A minibinder against the Laroyevirus minor capsid protein

The target was the minor capsid protein of Laroyevirus, or possibly one domain of it.

Target sequence: MEAEFLDLMTQSVTVKPKTGFNGYGMAVRGVDAAYPCHVSIKAGEAPARAGGVVTTTGTAWLAGHFPELDTADAAEVPGLGLTAIVAVQHVYDEAGPHHTVLYFGAA

Starting minibinder, 87 residues: SVRREIERLIPIVAKKLLKRKSPEAKRAFLELVTVFHQNAGISPSRVMRAFKNEKIGRRILNEGLRRIKSERGLRRFLRILRKLKNA

Folding the sequences together gives this model.
């Protein structure tokens, strides 16, 4: 991970990961975890997995690759508070995974 | 055209990249990394090399201009260049 990239990661988000559903169909969540990041609070758009775009209220670039966040749907975000994660995107380079991006919005 | 405006801004922005330390410039650069990955297939490691010197920065920005095919991607790139110029 480039030092210039890490120097941008001066903030932190707390993500509430979802690990599955119990026998009653209720979400089972793991332990909240903090992720070093850079947060931008600005209305925008992000690519949706199914194609097209989704409206966003903010973005976090994370200081690493975190595949466990694919199922995450909520985070405590500096400047936004408790917010829905509406998209997760993994960014790759020639050596493999580089970093994860979280997109925030209305659920 | 959007491409001509990007061409005009590239040398200006490439000169400024090494000197930009404001939060606005840092955010705009992260947006550049995202747009280039999403729209040009340019790796984060390559974009981060733009911090090494003006010549490398200019080359990487021109590579983005060549590779981005969509009008939407080009307009995002243009907005980012304007932010980097002014921040």
């Amino acid at each position: 991970m480039e030092a210039e990239f890490l120097d941008l990661m001066t903030q932190s988000v707390t993500v509430k990961p979802k690990t599955g559903f119990n026998g009653y169909g209720m979400a089972v969540r793991g332990v909240d975890a903090a992720y070093p990041c850079h947060v931008s609070i600005k209305a925008g758009e992000a690519p949706a997995r199914a194609g097209g775009v989704v409206t966003t209220t903010g973005t976090a670039w994370l200081a690493g690759h975190f595949p466990e966040l694919d199922t995450a749907d909520a985070a405590e975000v500096p400047g936004l508070g408790l917010t829905a994660i509406v998209a997760v995107q993994h960014v790759y380079d020639e050596a493999g995974p580089h970093h994860t991006v979280l997109y925030f919005g209305a659920a | 055209s959007v491409r001509r405006e990007i061409e005009r801004l590239i040398p200006i922005v490439a000169k400024k990249l090494l000197k930009r330390k404001s939060p606005e410039a840092k955010r705009a650069f992260l947006e550049l990394v995202t747009v280039f990955h999403q729209n040009a297939g340019i790796s984060p490691s390559r974009v981060m090399r733009a911090f090494k010197n003006e010549k490398i920065g200019r080359r990487i920005l021109n590579e983005g201009l060549r590779r981005i095919k969509s009008e939407r991607g080009l307009r995002r790139f243009l907005r980012i260049l304007r932010k980097l110029k002014n921040a």

The site on the target combined a hydrophobic patch (F5, L8 and M9) with strand residues including H38, S40, W61, Q89 and V91. It also held the acidic E2, E4, D7, E45, D93 and E94, and the basic K42. The binder approached it mainly through helices 2 and 3, with further contacts from helix 5.

Every structure and binding outcome described here was predicted by computation, and none was measured. Each trial applied one or two substitutions to the reference, meaning the best design up to that point.

1. The predicted grip of the S45R variant on the target neither tightened nor loosened. In binder helix 3, S45 had hydrogen-bonded to target E2 and D93, whereas arginine only grazed D93 and E94. Attraction to this acidic surface may have offset the lost bonds. The starting design remained the reference.

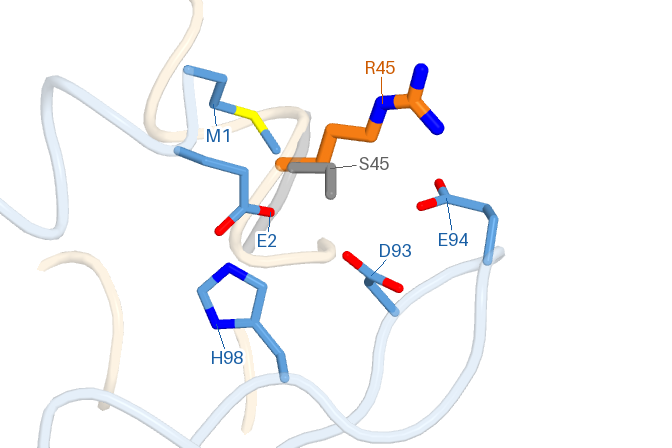
S45R near target E2, D93 and E94, with the old side chain in gray, the new one in orange and target residues in blue. Dashes in these pictures mark polar contacts in a single prediction; the text follows the consensus of the predictions, so the two can differ.

2. After S43A, predicted binding appeared unchanged. The binder's loop residue S43 had rested against target D93 and hydrogen-bonded to E94. Alanine kept the packing without the bond, suggesting that the hydroxyl contributed little. The substitution was not kept.

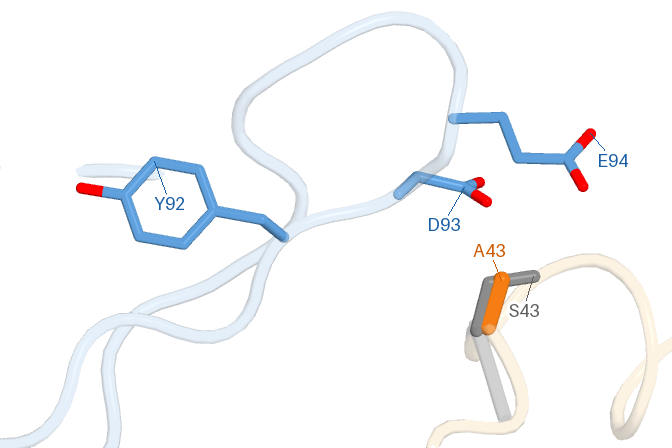
S43A beside target Y92, D93 and E94.

3. Per the model, M48N probably did not alter affinity. M48, in binder helix 3, had lain against target E2, E4 and F5. Asparagine lost E2 but kept the others and hydrogen-bonded to E4, while binder F29 and V33 gained contact with target F5. These gains may have compensated for the smaller nonpolar surface, and the reference stood.

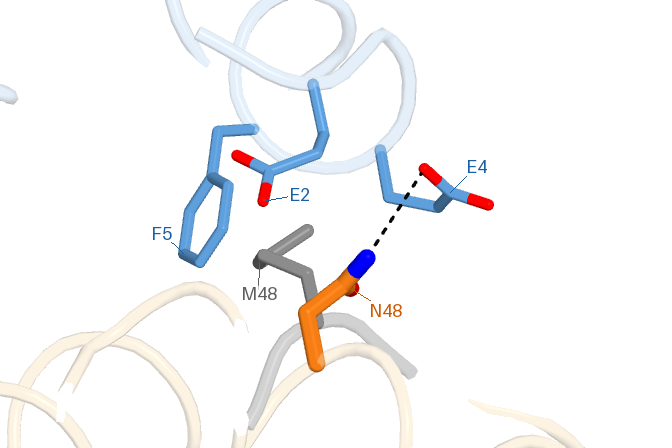
M48N with target E2, E4 and F5.

4. L30M yielded a binder predicted to be looser. In binder helix 2, L30 had nestled among target F5, L8, M9, H38 and W61. The variant could not be placed reliably, so its contacts were unknown. Branched leucine plausibly fitted this largely hydrophobic cluster better than flexible methionine, and it was retained.

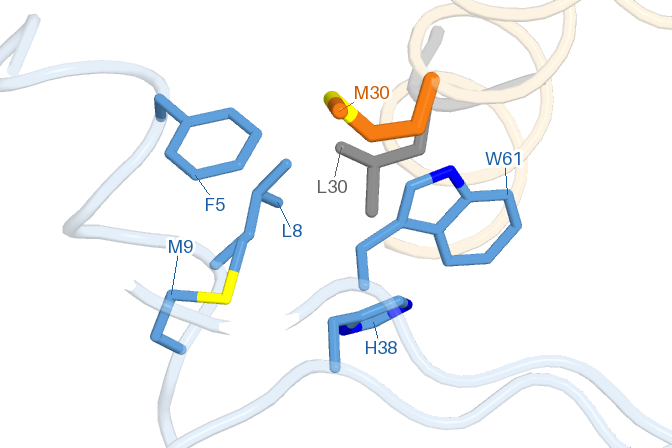
L30M among target F5, L8, M9, H38 and W61.

5. With K26T and R72E together, the modelled grip stayed about the same. In binder helix 2, threonine kept the lysine's contact with target L8 and added H38. In helix 5, glutamate gave up the arginine's salt bridge to target E45, and elsewhere binder Q38 lost its hydrogen bond to target Y103. Gains and losses may have cancelled. Neither substitution was kept.

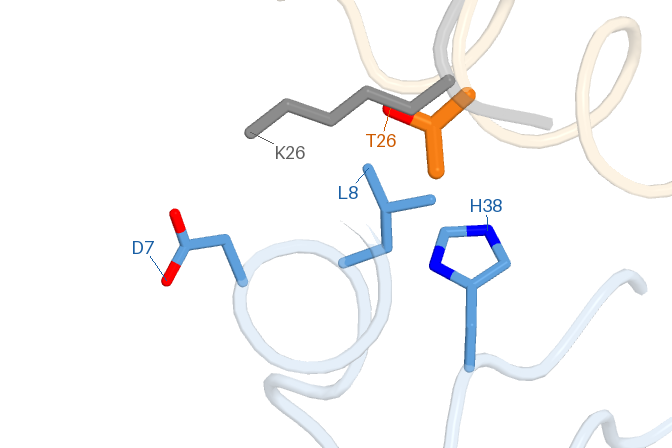
K26T near target D7, L8 and H38.

6. Binding after K83E was predicted to improve. K83, in binder helix 5, had placed a positive charge close to target K42, and glutamate formed a salt bridge with that same lysine. Turning repulsion into attraction was the likely reason for the gain. This variant became the reference.

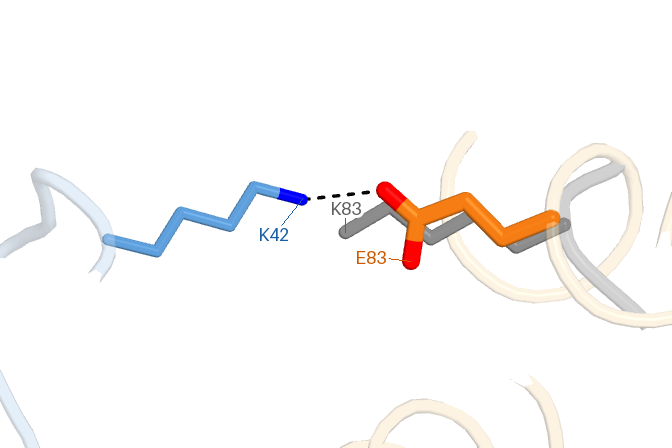
K83E opposite target K42.

7. Per the model, F51R with E83D probably boosted affinity. In binder helix 3, F51 had leaned on target E4, whereas arginine only brushed L8. Binder D83 preserved the salt bridge to target K42 with a shorter side chain. The contacts did not explain the gain, although arginine may have suited the acidic surroundings. Neither substitution was tested alone, and both were carried forward.

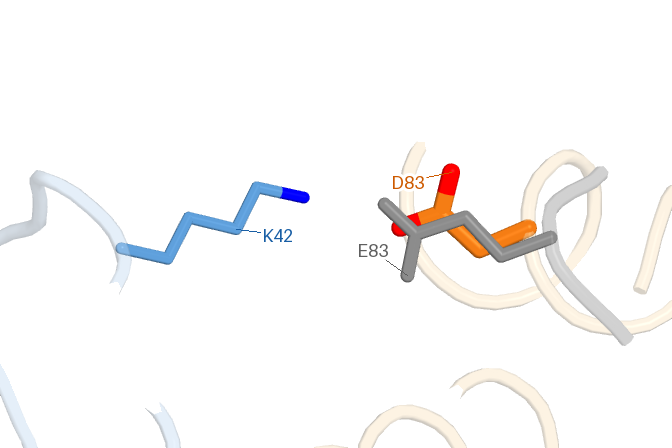
E83D opposite target K42.

8. E31M and S45Y together yielded a far looser binder in the prediction. E31, in binder helix 2, had packed against target W61, and binder S45 had hydrogen-bonded to target E2 and D93. No dependable bound arrangement emerged for the variant. Losing the glutamate, crowding the acidic loop with tyrosine, or both could have been responsible. The pair was dropped.

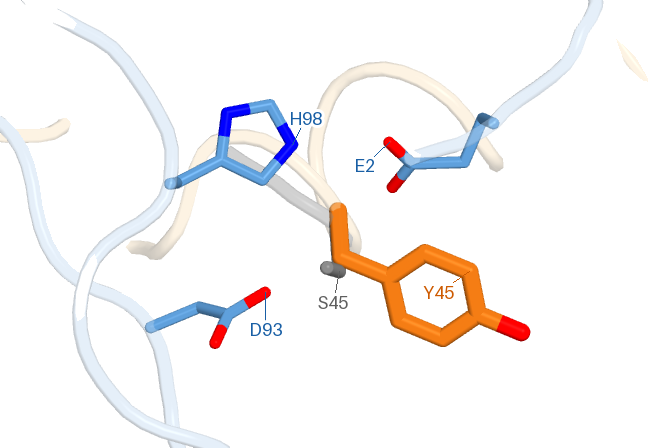
S45Y, with the variant laid onto the earlier design's pose, near target E2, D93 and H98.

9. The computed grip of the R72M variant loosened. Binder R72 had formed a salt bridge with target E45, while uncharged methionine found no lasting partner. This suggested that the bridge was useful, and that something in trial 5, perhaps K26T, had made up for its loss. Arginine stayed.

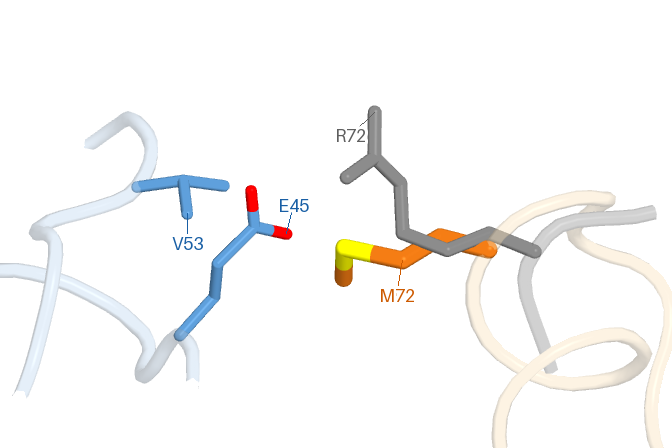
R72M with target E45 and V53.

10. Predicted binding after E31Q was greatly reduced. Glutamine lay against target W61 as glutamate had. Binder F29 even gained contact with target L8, and binder R51 gained a hydrogen bond to the target's E4 backbone and a salt bridge to D7. These contacts did not account for the loss. The negative charge may have mattered in this strongly basic binder, consistent with trial 8, and E31 was retained.

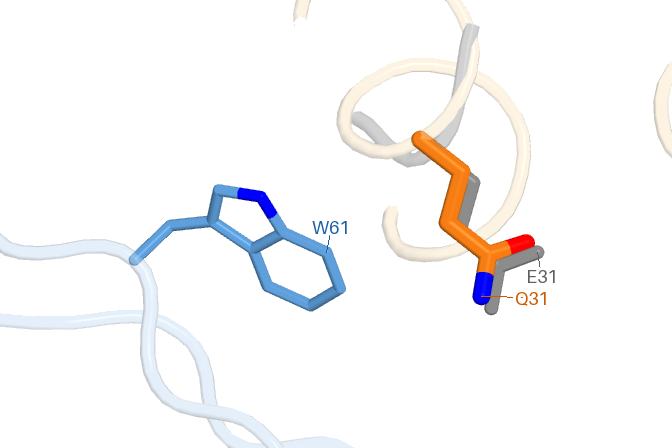
E31Q beside target W61.

11. Per the model, R27K with F29L, both in binder helix 2, probably lowered affinity. R27 had touched target S40 and K42, despite sharing the latter's charge. Lysine kept S40 and the repulsion but lost the packing on K42. Leucine met target L8 more fully than F29 had. Other shifts included a new salt bridge from binder K21 to target D7, so the cause was unclear. Neither substitution was kept.

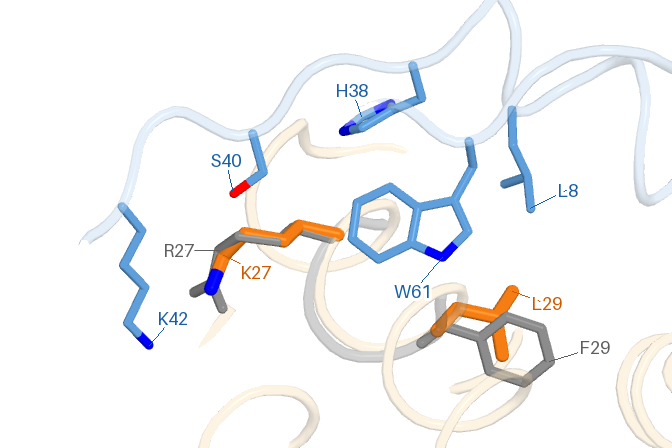
R27K and F29L with target L8, H38, S40, K42 and W61.

12. S43K yielded a binder predicted to be equivalent to the reference. Like alanine before it, lysine stayed against target D93 and lost the hydrogen bond to E94, and it formed no salt bridge with either. Nearby, binder S45 traded its bond to target E2 for a backbone hydrogen bond to D93. A positive charge here apparently offered no net benefit, and the reference stood.

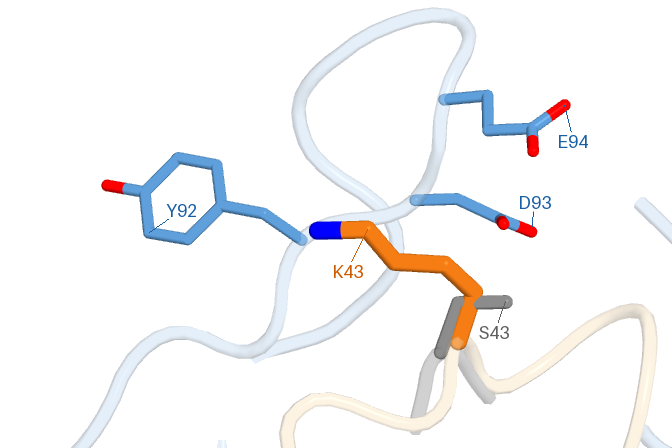
S43K beside target Y92, D93 and E94.

13. The modelled grip of the R27S variant tightened. Serine gave up the arginine's packing on target S40 and K42 and hydrogen-bonded to H38 instead, while the backbone of binder L30 gained a hydrogen bond to target W61. The small neutral side chain probably relieved the repulsion from K42, which lysine had preserved, and may have let helix 2 settle better. This became the reference.

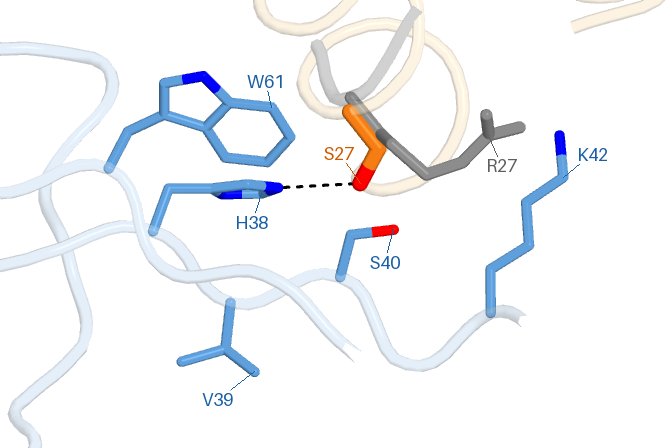
R27S near target H38, S40, K42 and W61.

14. After V33I, computed binding appeared unchanged. V33, in binder helix 2, had made only glancing contact with target H99, and the larger isoleucine reached F5. Binder L30 and M48 already covered that ring, which may be why further packing added little. Valine stayed.

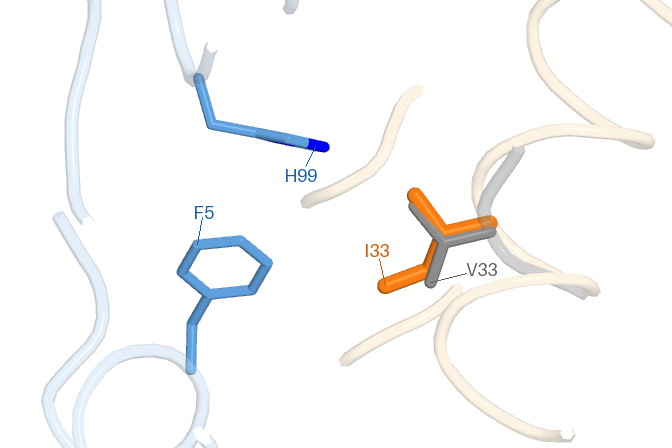
V33I with target F5 and H99.

15. Per the model, R20V with S43F, both in binder loops, probably raised affinity. R20 had lacked a stable target contact, and valine just brushed target L8. Phenylalanine packed against target D93 and E94, replacing the serine's hydrogen bond to E94. Among other shifts, binder H37 gained a hydrogen bond to the target's Y92 backbone and binder F29 met target L8, while the L30 backbone bond to target W61 disappeared. The broad ring may have helped, but its share could not be separated. Both substitutions were carried forward.

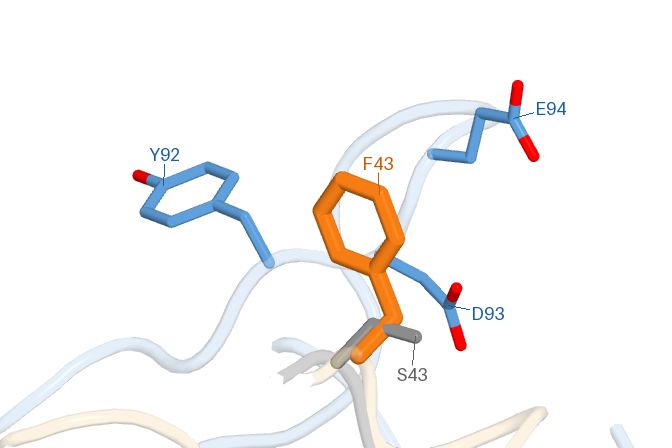
S43F beside target Y92, D93 and E94.

16. S27Q and F43V together yielded a binder expected to be looser. Glutamine packed against target H38 and S40 and moved the hydrogen bond from H38 to S40, while valine still touched target D93 and E94. Binder K26 lost contact with target H38, though binder E31 gained a salt bridge to target K42. A longer residue at 27 or a smaller one at 43 may have fitted less well. The reference was unchanged.

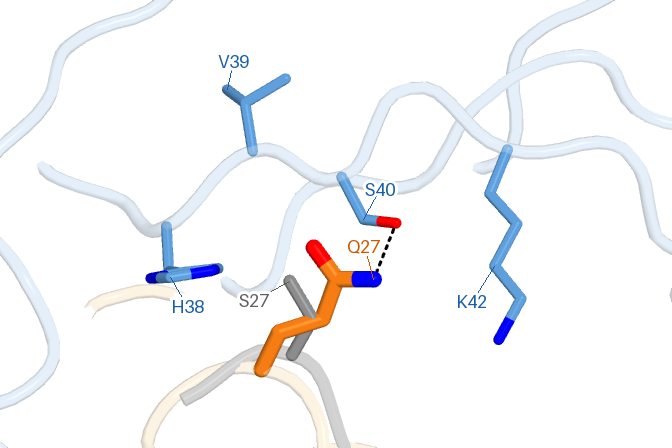
S27Q near target H38, V39, S40 and K42.

17. With Q38I and S45R, the predicted grip loosened greatly. Q38, in binder helix 2, had hydrogen-bonded to target Q89, and binder S45 had held target D93 through both side chain and backbone. The variant's placement was too uncertain to assign contacts. Because S45R alone had been neutral, suspicion fell on isoleucine, whose side chain cannot hydrogen-bond, although that earlier test used a different reference. Neither substitution was kept.

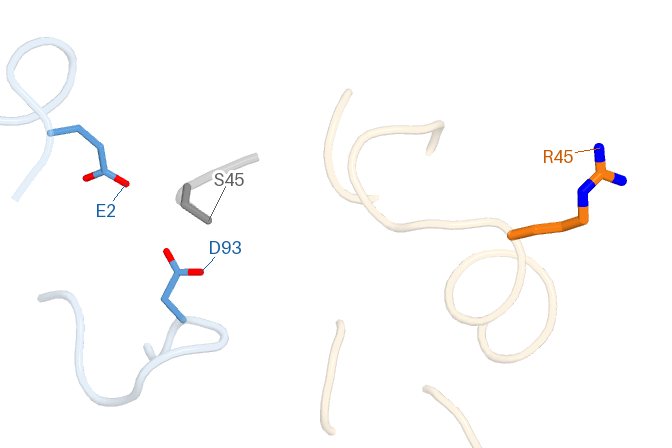
S45R, with the variant laid onto the earlier design's pose, near target E2 and D93.

The best design overall came from trial 15 and was predicted to bind far better than the start. It differed from the start by R20V, R27S, S43F, F51R and K83D.

Final sequence: SVRREIERLIPIVAKKLLKVKSPEAKSAFLELVTVFHQNAGIFPSRVMRARKNEKIGRRILNEGLRRIKSERGLRRFLRILRDLKNA

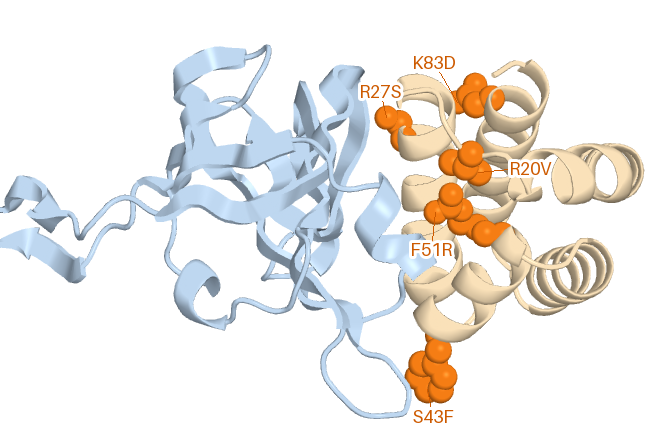
The final complex, with the target in pale blue, the binder in pale orange and the side chains that differ from the start as orange spheres.

The predictions favored an interface built on binder helix 2. It called for leucine at 30 in the cluster around target F5, L8 and W61, glutamate at 31 beside W61, and a small neutral hydrogen-bonding residue at 27 facing H38. Glutamine at 38, bonded to target Q89, also appeared worth keeping. Binder T34 bonded to target W61, and binder H37 and P44 lay against target V91, but these positions were never varied.

Around that core, the predictions favored complementary charges: an acid at binder 83 for target K42 and arginine at 72 for target E45. In the final model, binder R51 and K52 also paired with target D7 and E4, respectively. Phenylalanine at 43 was favored in company with valine at 20, while positions 33, 43, 45 and 48 tolerated the single substitutions tried. The changes to avoid were neutralizing E31, replacing L30 with methionine, removing the charge at 72 on its own, and placing basic residues at 27 or 83 near target K42. A nonpolar residue at 38 was also suspect, on less direct evidence.